The starting design is a helical minibinder of 82 residues, modelled against a TetR family transcriptional regulator from Pseudomonadota.

Target sequence: MEISDLLRHRIIKSRMAQRTEKADEAATDLWAQMAVQIISIVGEDGFNSLYARSVFLTQSAFPWLVAGLVSAQNDRQFLELKTSLEGQTPAEASAANSLLLITFTDILAALIGEQLTTNVLRSAWDIDAAGSLGEELINV

Starting design: SSERYSEEELERRLEAIAERRGLDPDAVYALAPPELLHELVDDPEIGIRKVEELLAGFSGMSEEKKQAYIDLFKEFVEEVNQ

Here is the predicted structure of the unmutated complex.
């Protein structure tokens, strides 16, 4: 819930803050990396179902956000997302994608648990490669 | 919907069941997009099988939790087919 989402939400916000000037590219990179890991856990159909619901929920705050099915082919992954983000200021695009990632991972955590969800993000985004698991996030 | 229920009515019924069963409604909605909700009403055997097939792909979800969602959709089917 709200208290348990502190670490995962901090990871997401930190990753989006690192690349604000190219928020559309940052978003597609983060989603592509995460999708590889998530599809191995819930399947492509499971990923698309969660993604579509997350976009729908996020559209309440960002009505311009576009939903689209995620293809298994990398060349076409998240093209509709990238296109909708390109039309916005970097700050607006970053805020929208941050909320979308938070919403998606909130739903995923409800299904597969907070611990597995957080570890998937750490693995997909290579967050703990250079240091102690978890301690580095606590110290920042 | 032109059938018996609008999508909003189906979602309200599904949400009520989820709350009674202690399951997250947003997770339930994610598992049952609108076309699946209508299929659960129109052809319950096919709809339930599709829910089962979707959940079978979730290697990170316990069998107990998978069954909890399946039972929720079965209750939904029984409620809307009364």
């Amino acid at each position: 819930m709200e208290i348990s989402d502190l670490l995962r939400h901090r990871i997401i916000k930190s990753r989006m803050a690192q690349r604000t000037e190219k928020a559309d590219e940052a978003a597609t990179d983060l989603w592509a990396q995460m999708a590889v890991q998530i599809i191995s856990i819930v399947g492509e159909d499971g990923f698309n179902s969660l993604y579509a619901r997350s976009v729908f929920l996020t559209q309440s705050a960002f009505p311009w956000l576009v939903a689209g099915l995620v293809s298994a082919q990398n060349d076409r992954q998240f093209l509709e997302l990238k296109t909708s983000l390109e039309g916005q200021t970097p700050a607006e695009a970053s805020a929208a994608n941050s909320l979308l990632l938070i919403t998606f991972t909130d739903i995923l955590a409800a299904l597969i648990g907070e611990q597995l969800t957080t570890n998937v993000l750490r693995s997909a985004w290579d967050i703990d490669a250079a240091g102690s698991l978890g301690e580095e996030l606590i110290n920042v | 919907s032109s059938e018996r229920y609008s999508e909003e009515e189906l979602e309200r019924r599904l949400e009520a069941i989820a709350e009674r069963r202690g399951l997250d409604p947003d997770a339930v909605y994610a598992l049952a997009p609108p076309e699946l909700l209508h299929e659960l009403v129109d052809d319950p055997e096919i709809g339930i099988r599709k829910v089962e097939e979707l959940l079978a792909g979730f290697s990170g979800m316990s069998e107990e939790k998978k069954q909890a969602y399946i039972d929720l959709f079965k209750e939904f089917v029984e409620e809307v087919n009364q």

The binder's second helix lies across target Leu50, Arg53, Leu57 and Ile107, with a salt bridge from binder Asp26 to Arg53. In the loop after its fourth helix, Phe58 rests against target Val42, Gly46 and Leu111, while Ser59 hydrogen bonds to the backbone of target Ile41. From its fifth helix, Lys65 reaches the backbone of target Ala110. Binder Ala27, Leu31, Met61 and Tyr69 also gather around target Leu111.

All structures and outcomes here are computed predictions, and none has been tested by experiment. Every mutation is made in the binder, starting from the best design so far, called the reference.

## Design 1: position 54

With arginine in place of Leu54, the binder is predicted to bind more weakly. Leucine, on the fourth helix, lies against target Asp45. Arginine might seem a natural partner for that acid, but it forms no salt bridge and only grazes Asp45 and Ser49. Binder Ala30 also loses contact with target Arg53. Packing appears to be lost with nothing in return.

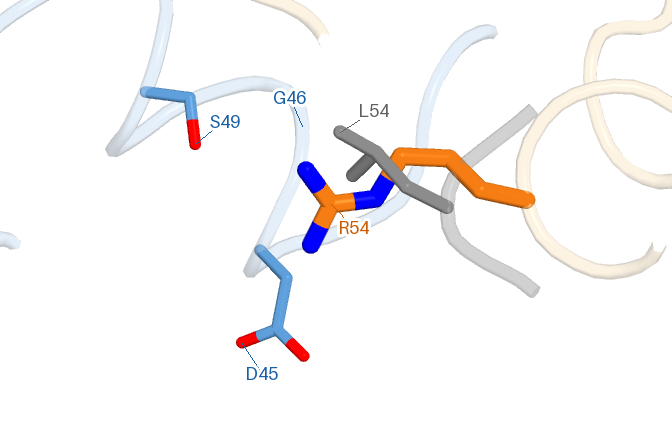
Arginine in place of Leu54, with the old side chain gray, the new one orange, and target Asp45, Gly46 and Ser49 blue. Throughout, dashed lines are the polar contacts of just the one model drawn; some don't hold up in repeat predictions, and the text doesn't count them.

## Design 2: position 60

Alanine in place of Gly60 is favored by the calculation. This loop glycine only brushes target Ile41, Ile112 and Leu116, whereas alanine settles against both isoleucines. Binder Phe58 also gains contact with target Leu50. The added methyl group may help by covering nonpolar surface or by stiffening the loop. This design becomes the reference.

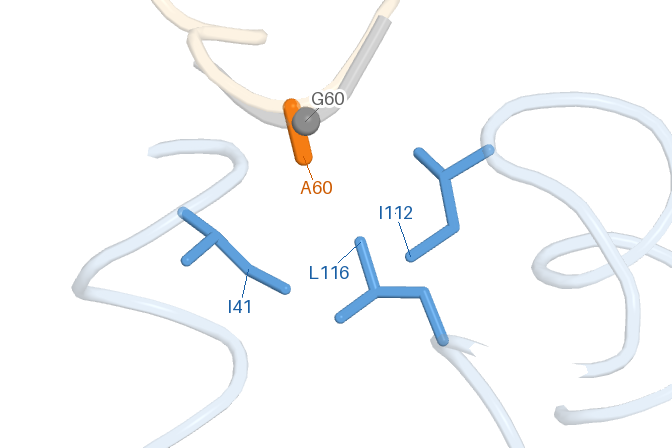
Alanine in place of Gly60, beside target Ile41, Ile112 and Leu116.

## Design 3: positions 26 and 65

Phenylalanine in place of Asp26, together with arginine in place of Lys65, is strongly disfavored. Position 26 still touches target Leu57 but loses Ile107 and the salt bridge to Arg53. Binder Arg65 keeps the hydrogen bond to target Ala110 but gives up contact with Leu111. Binder Asp24, Phe58 and Ala60 lose contacts too. The missing charge pair is a plausible cause, though neither mutation is tested alone.

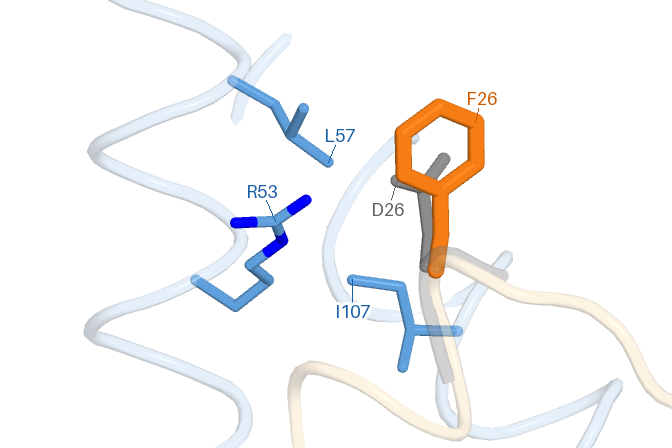
Phenylalanine in place of Asp26, with target Arg53, Leu57 and Ile107.

## Design 4: positions 58 and 60

This design has threonine in place of Phe58 and leucine in place of Ala60, and it is predicted to bind much more weakly. The binder cannot be placed reliably, so its new contacts are unknown. Threonine is probably too small to cover the nonpolar patch under the reference's ring, and leucine may crowd target Ile41 and Ile112.

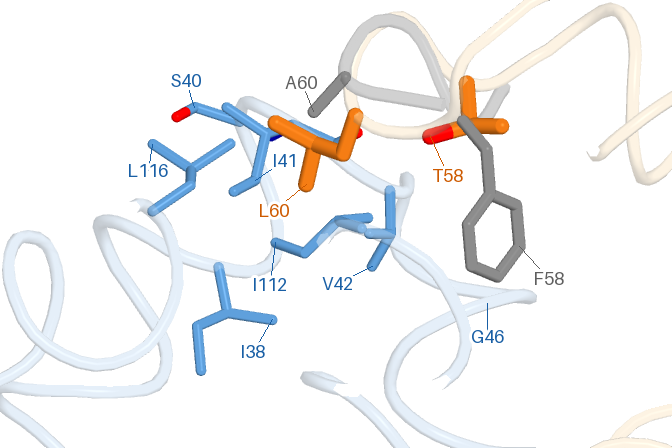
Threonine in place of Phe58 and leucine in place of Ala60, overlaid on the reference pose near target Ile41, Val42, Gly46 and Ile112.

## Design 5: positions 54 and 58

Glutamate in place of Leu54 and valine in place of Phe58 give far weaker predicted binding. No dependable pose emerges. Judging from the reference, glutamate would bring a negative charge close to target Asp45, and valine would lack the reach of phenylalanine. Either could account for the result.

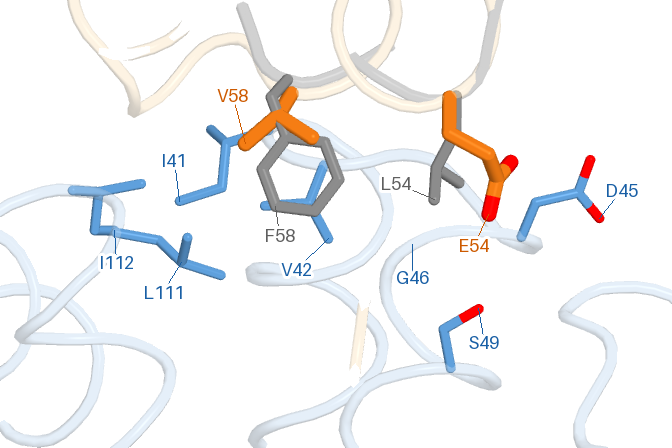
Glutamate in place of Leu54 and valine in place of Phe58, overlaid on the reference pose near target Val42, Asp45, Gly46 and Leu111.

## Design 6: positions 54 and 60

Lysine in place of Leu54, combined with glycine in place of Ala60, is disfavored. Lysine trades packing against target Asp45 for a hydrogen bond to Ser49. Glycine only skims target Ile41 and Ile112, and binder Phe58 loses target Leu50. The contacts gained in design 2 are thus undone, and the new hydrogen bond apparently does not compensate.

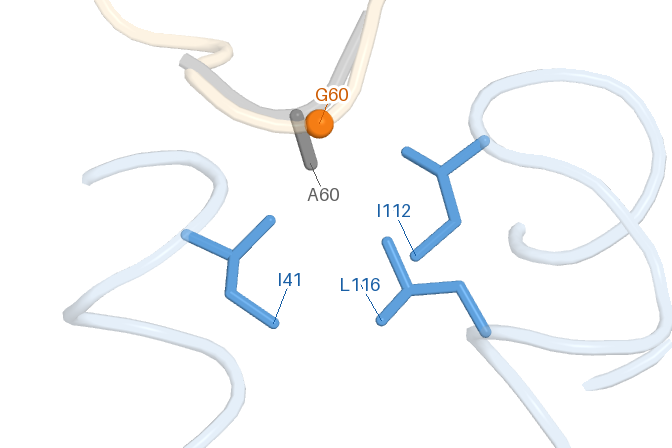
Glycine in place of Ala60, near target Ile41, Ile112 and Leu116.

## Design 7: position 30

Asparagine in place of Ala30 is heavily disfavored by the calculation. In the reference, this second-helix alanine is tucked against target Leu50 and Arg53. The mutant's position on the target is uncertain, but a reasonable inference is that the surfaces meet too closely here to admit a larger side chain.

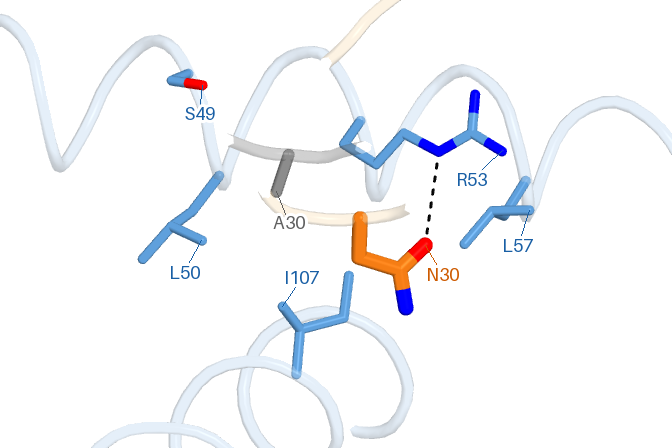
Asparagine in place of Ala30, with target Ser49, Leu50, Arg53, Leu57 and Ile107.

## Design 8: position 24

Glutamate in place of Asp24 leaves predicted binding essentially unchanged. Both acids touch target Ala110 from the loop before the binder's second helix, so there seems to be room for the extra methylene but no benefit from it. The reference keeps aspartate.

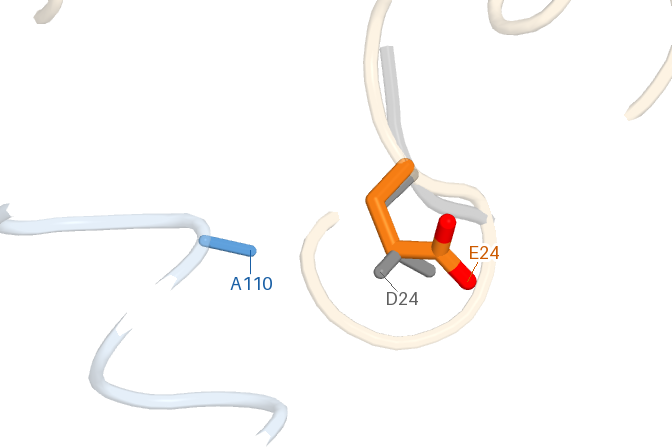
Glutamate in place of Asp24, next to target Ala110.

## Design 9: positions 7 and 36

With leucine in place of Glu7 and asparagine in place of Leu36, the design is predicted to bind more tightly. These positions, on the first and third helices, have no consistent contact with the target before or after. At the interface, binder Ala60 loses target Ile41. The contacts do not explain the gain, and neither mutation can be credited alone. Both pass into the new reference, alongside Ala60.

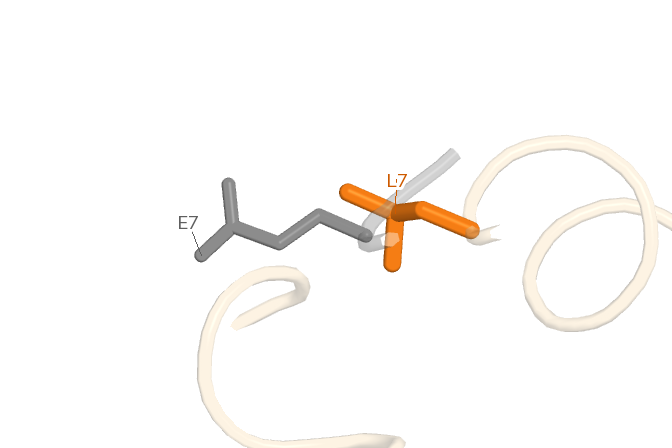
Leucine in place of Glu7, with no target residue near enough to be drawn.

## Design 10: positions 26 and 58

Glutamate in place of Asp26 and valine in place of Phe58 are, as a pair, strongly disfavored. Glutamate preserves the salt bridge to target Arg53 and the contacts with Leu57 and Ile107. Valine reaches only target Val42, losing Gly46, Leu50 and Leu111, and binder Ala30 parts from target Arg53. This points to the missing ring as the likelier cause, without showing that glutamate is harmless.

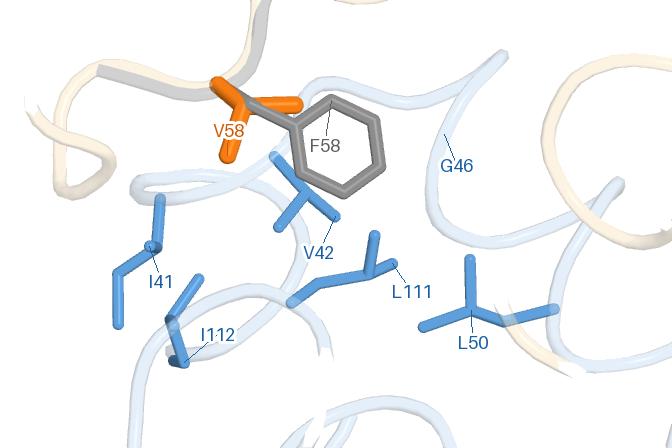
Valine in place of Phe58, among target Ile41, Val42, Gly46, Leu50, Leu111 and Ile112.

## Design 11: position 61

Tyrosine in place of Met61 weakens predicted binding sharply. In the reference, this loop methionine leans on target Leu111. No trustworthy arrangement is found for the mutant, so the explanation is tentative: a flexible chain may fit the crowded space around Leu111 where a broad, rigid ring cannot.

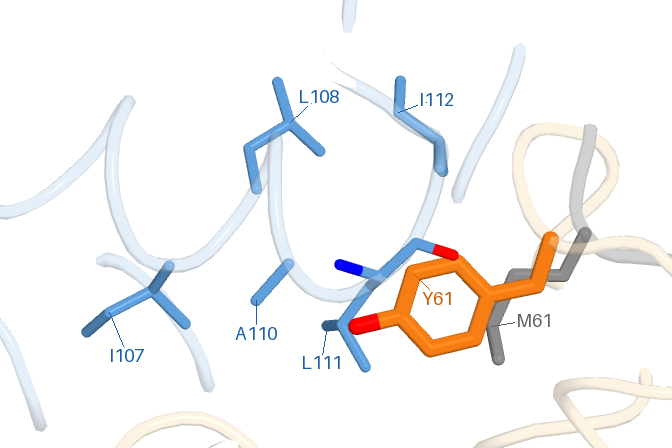
Tyrosine in place of Met61, overlaid on the reference pose with target Ile107, Leu108, Ala110, Leu111 and Ile112.

## Design 12: positions 54 and 58

With glutamine in place of Leu54 and tyrosine in place of Phe58, much weaker binding is predicted. Glutamine leaves target Asp45 and hardly meets Gly46 and Ser49. Tyrosine keeps target Val42 and Leu111 but exchanges Gly46 and Leu50 for Ile112. Although binder Leu31 gains target Leu111, binder Ala30 loses target Arg53, and binder Ser59 loses its hydrogen bonds to target Ile41. The added hydroxyl may displace the ring and its loop, though glutamine could also contribute.

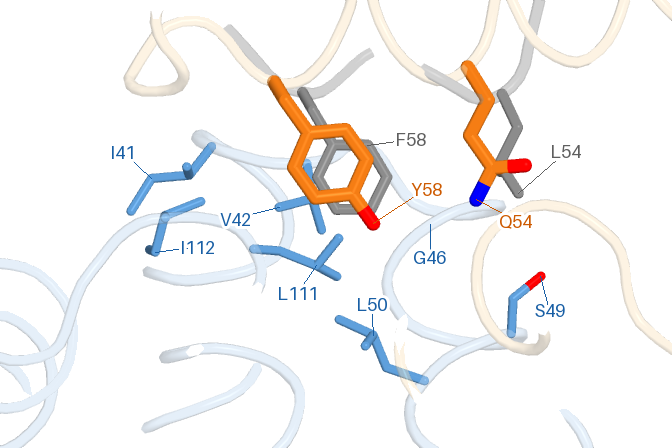
Glutamine in place of Leu54 and tyrosine in place of Phe58, near target Val42, Gly46, Ser49, Leu50, Leu111 and Ile112.

## Design 13: positions 57 and 65

Tyrosine in place of Gly57, paired with glutamate in place of Lys65, is disfavored by a wide margin. From the fourth helix, tyrosine lies against target Val42 and Gly43, which glycine scarcely reached. Glutamate, however, cannot donate lysine's hydrogen bond to the backbone of target Ala110, and it only grazes Leu111. Binder Ser59 loses its side-chain hydrogen bond to target Ile41, and binder Ala30 loses target Arg53. These losses seem to outweigh any new packing.

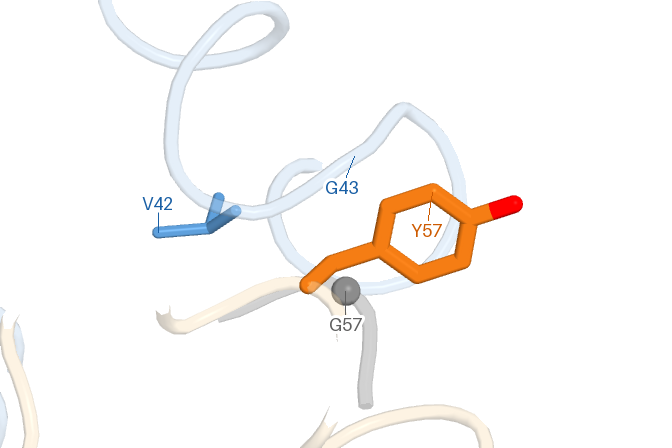
Tyrosine in place of Gly57, beside target Val42 and Gly43.

## Design 14: positions 30 and 54

A design carrying leucine in place of Ala30 and histidine in place of Leu54 is predicted to bind far more weakly. Its pose is too uncertain to read contacts from. Leucine may overfill alanine's space against target Leu50 and Arg53, while the effect of histidine near target Asp45 cannot be separated out.

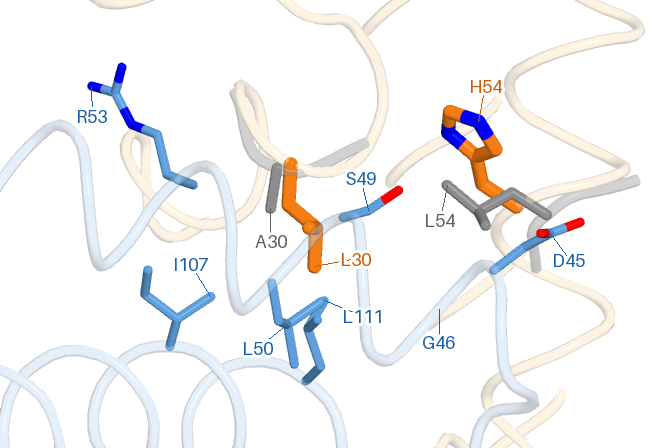
Leucine in place of Ala30 and histidine in place of Leu54, overlaid on the reference pose near target Asp45, Ser49, Leu50 and Arg53.

## Design 15: positions 60 and 69

Glycine in place of Ala60 and phenylalanine in place of Tyr69 make little difference to the calculation. Glycine swaps packing against target Ile112 for a backbone hydrogen bond with Ile41. Phenylalanine touches target Leu111 as tyrosine did, so that contact needs no hydroxyl. The new bond or the changed ring may offset the lost methyl group, suggesting that alanine's advantage depends on context. Neither mutation is kept.

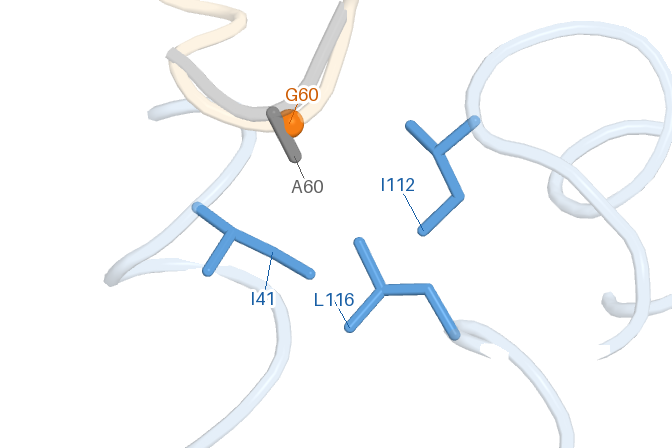
Glycine in place of Ala60, with target Ile41, Ile112 and Leu116.

## Design 16: position 30

Leucine in place of Ala30, now on its own, is strongly disfavored. It keeps contact with target Leu50 but meets Ser49 instead of Arg53. Since polar asparagine and nonpolar leucine both fare badly here, size is the likely constraint.

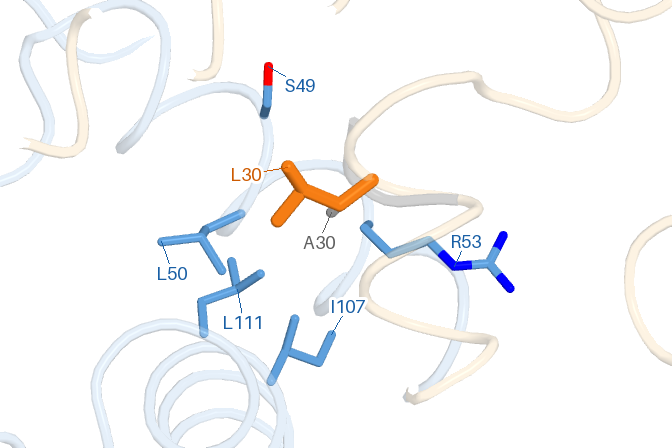
Leucine in place of Ala30, with target Ser49, Leu50, Arg53, Ile107 and Leu111.

## The resulting design

Design 9 is the best overall and is predicted to bind much more tightly than the start, with a confidently modelled interface. It carries leucine in place of Glu7, asparagine in place of Leu36 and alanine in place of Gly60.

Final sequence: SSERYSLEELERRLEAIAERRGLDPDAVYALAPPENLHELVDDPEIGIRKVEELLAGFSAMSEEKKQAYIDLFKEFVEEVNQ

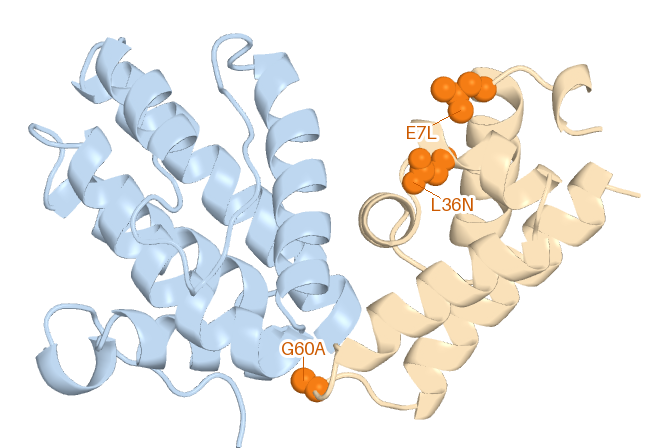
The final complex, with the target pale blue, the binder pale orange and the side chains that differ from the start as orange spheres.

For this target, the predictions favor a closely fitted nonpolar surface supported by polar anchors. Binder Phe58 spans target Val42, Gly46, Leu50 and Leu111. Every design replacing it is strongly disfavored, although each carries a second mutation. Single mutations give the clearest advice: keep binder position 30 as small as alanine, and prefer methionine to tyrosine at 61. Alanine suits position 60, though glycine is tolerated alongside Phe69. Leucine is preferred to arginine at 54, and no design with another polar residue there is favored.

The favored designs also retain the salt bridge from binder Asp26 to target Arg53, and the hydrogen bonds from binder Ser59 and Lys65 to the target backbone at Ile41 and Ala110. Either acid serves at binder position 24, and the pairing of Leu7 and Asn36 helps for reasons the contacts do not reveal. The predictions argue against shrinking or hydroxylating the central ring, adding bulk at positions 30 and 61, or giving up the polar anchors for larger aromatic side chains.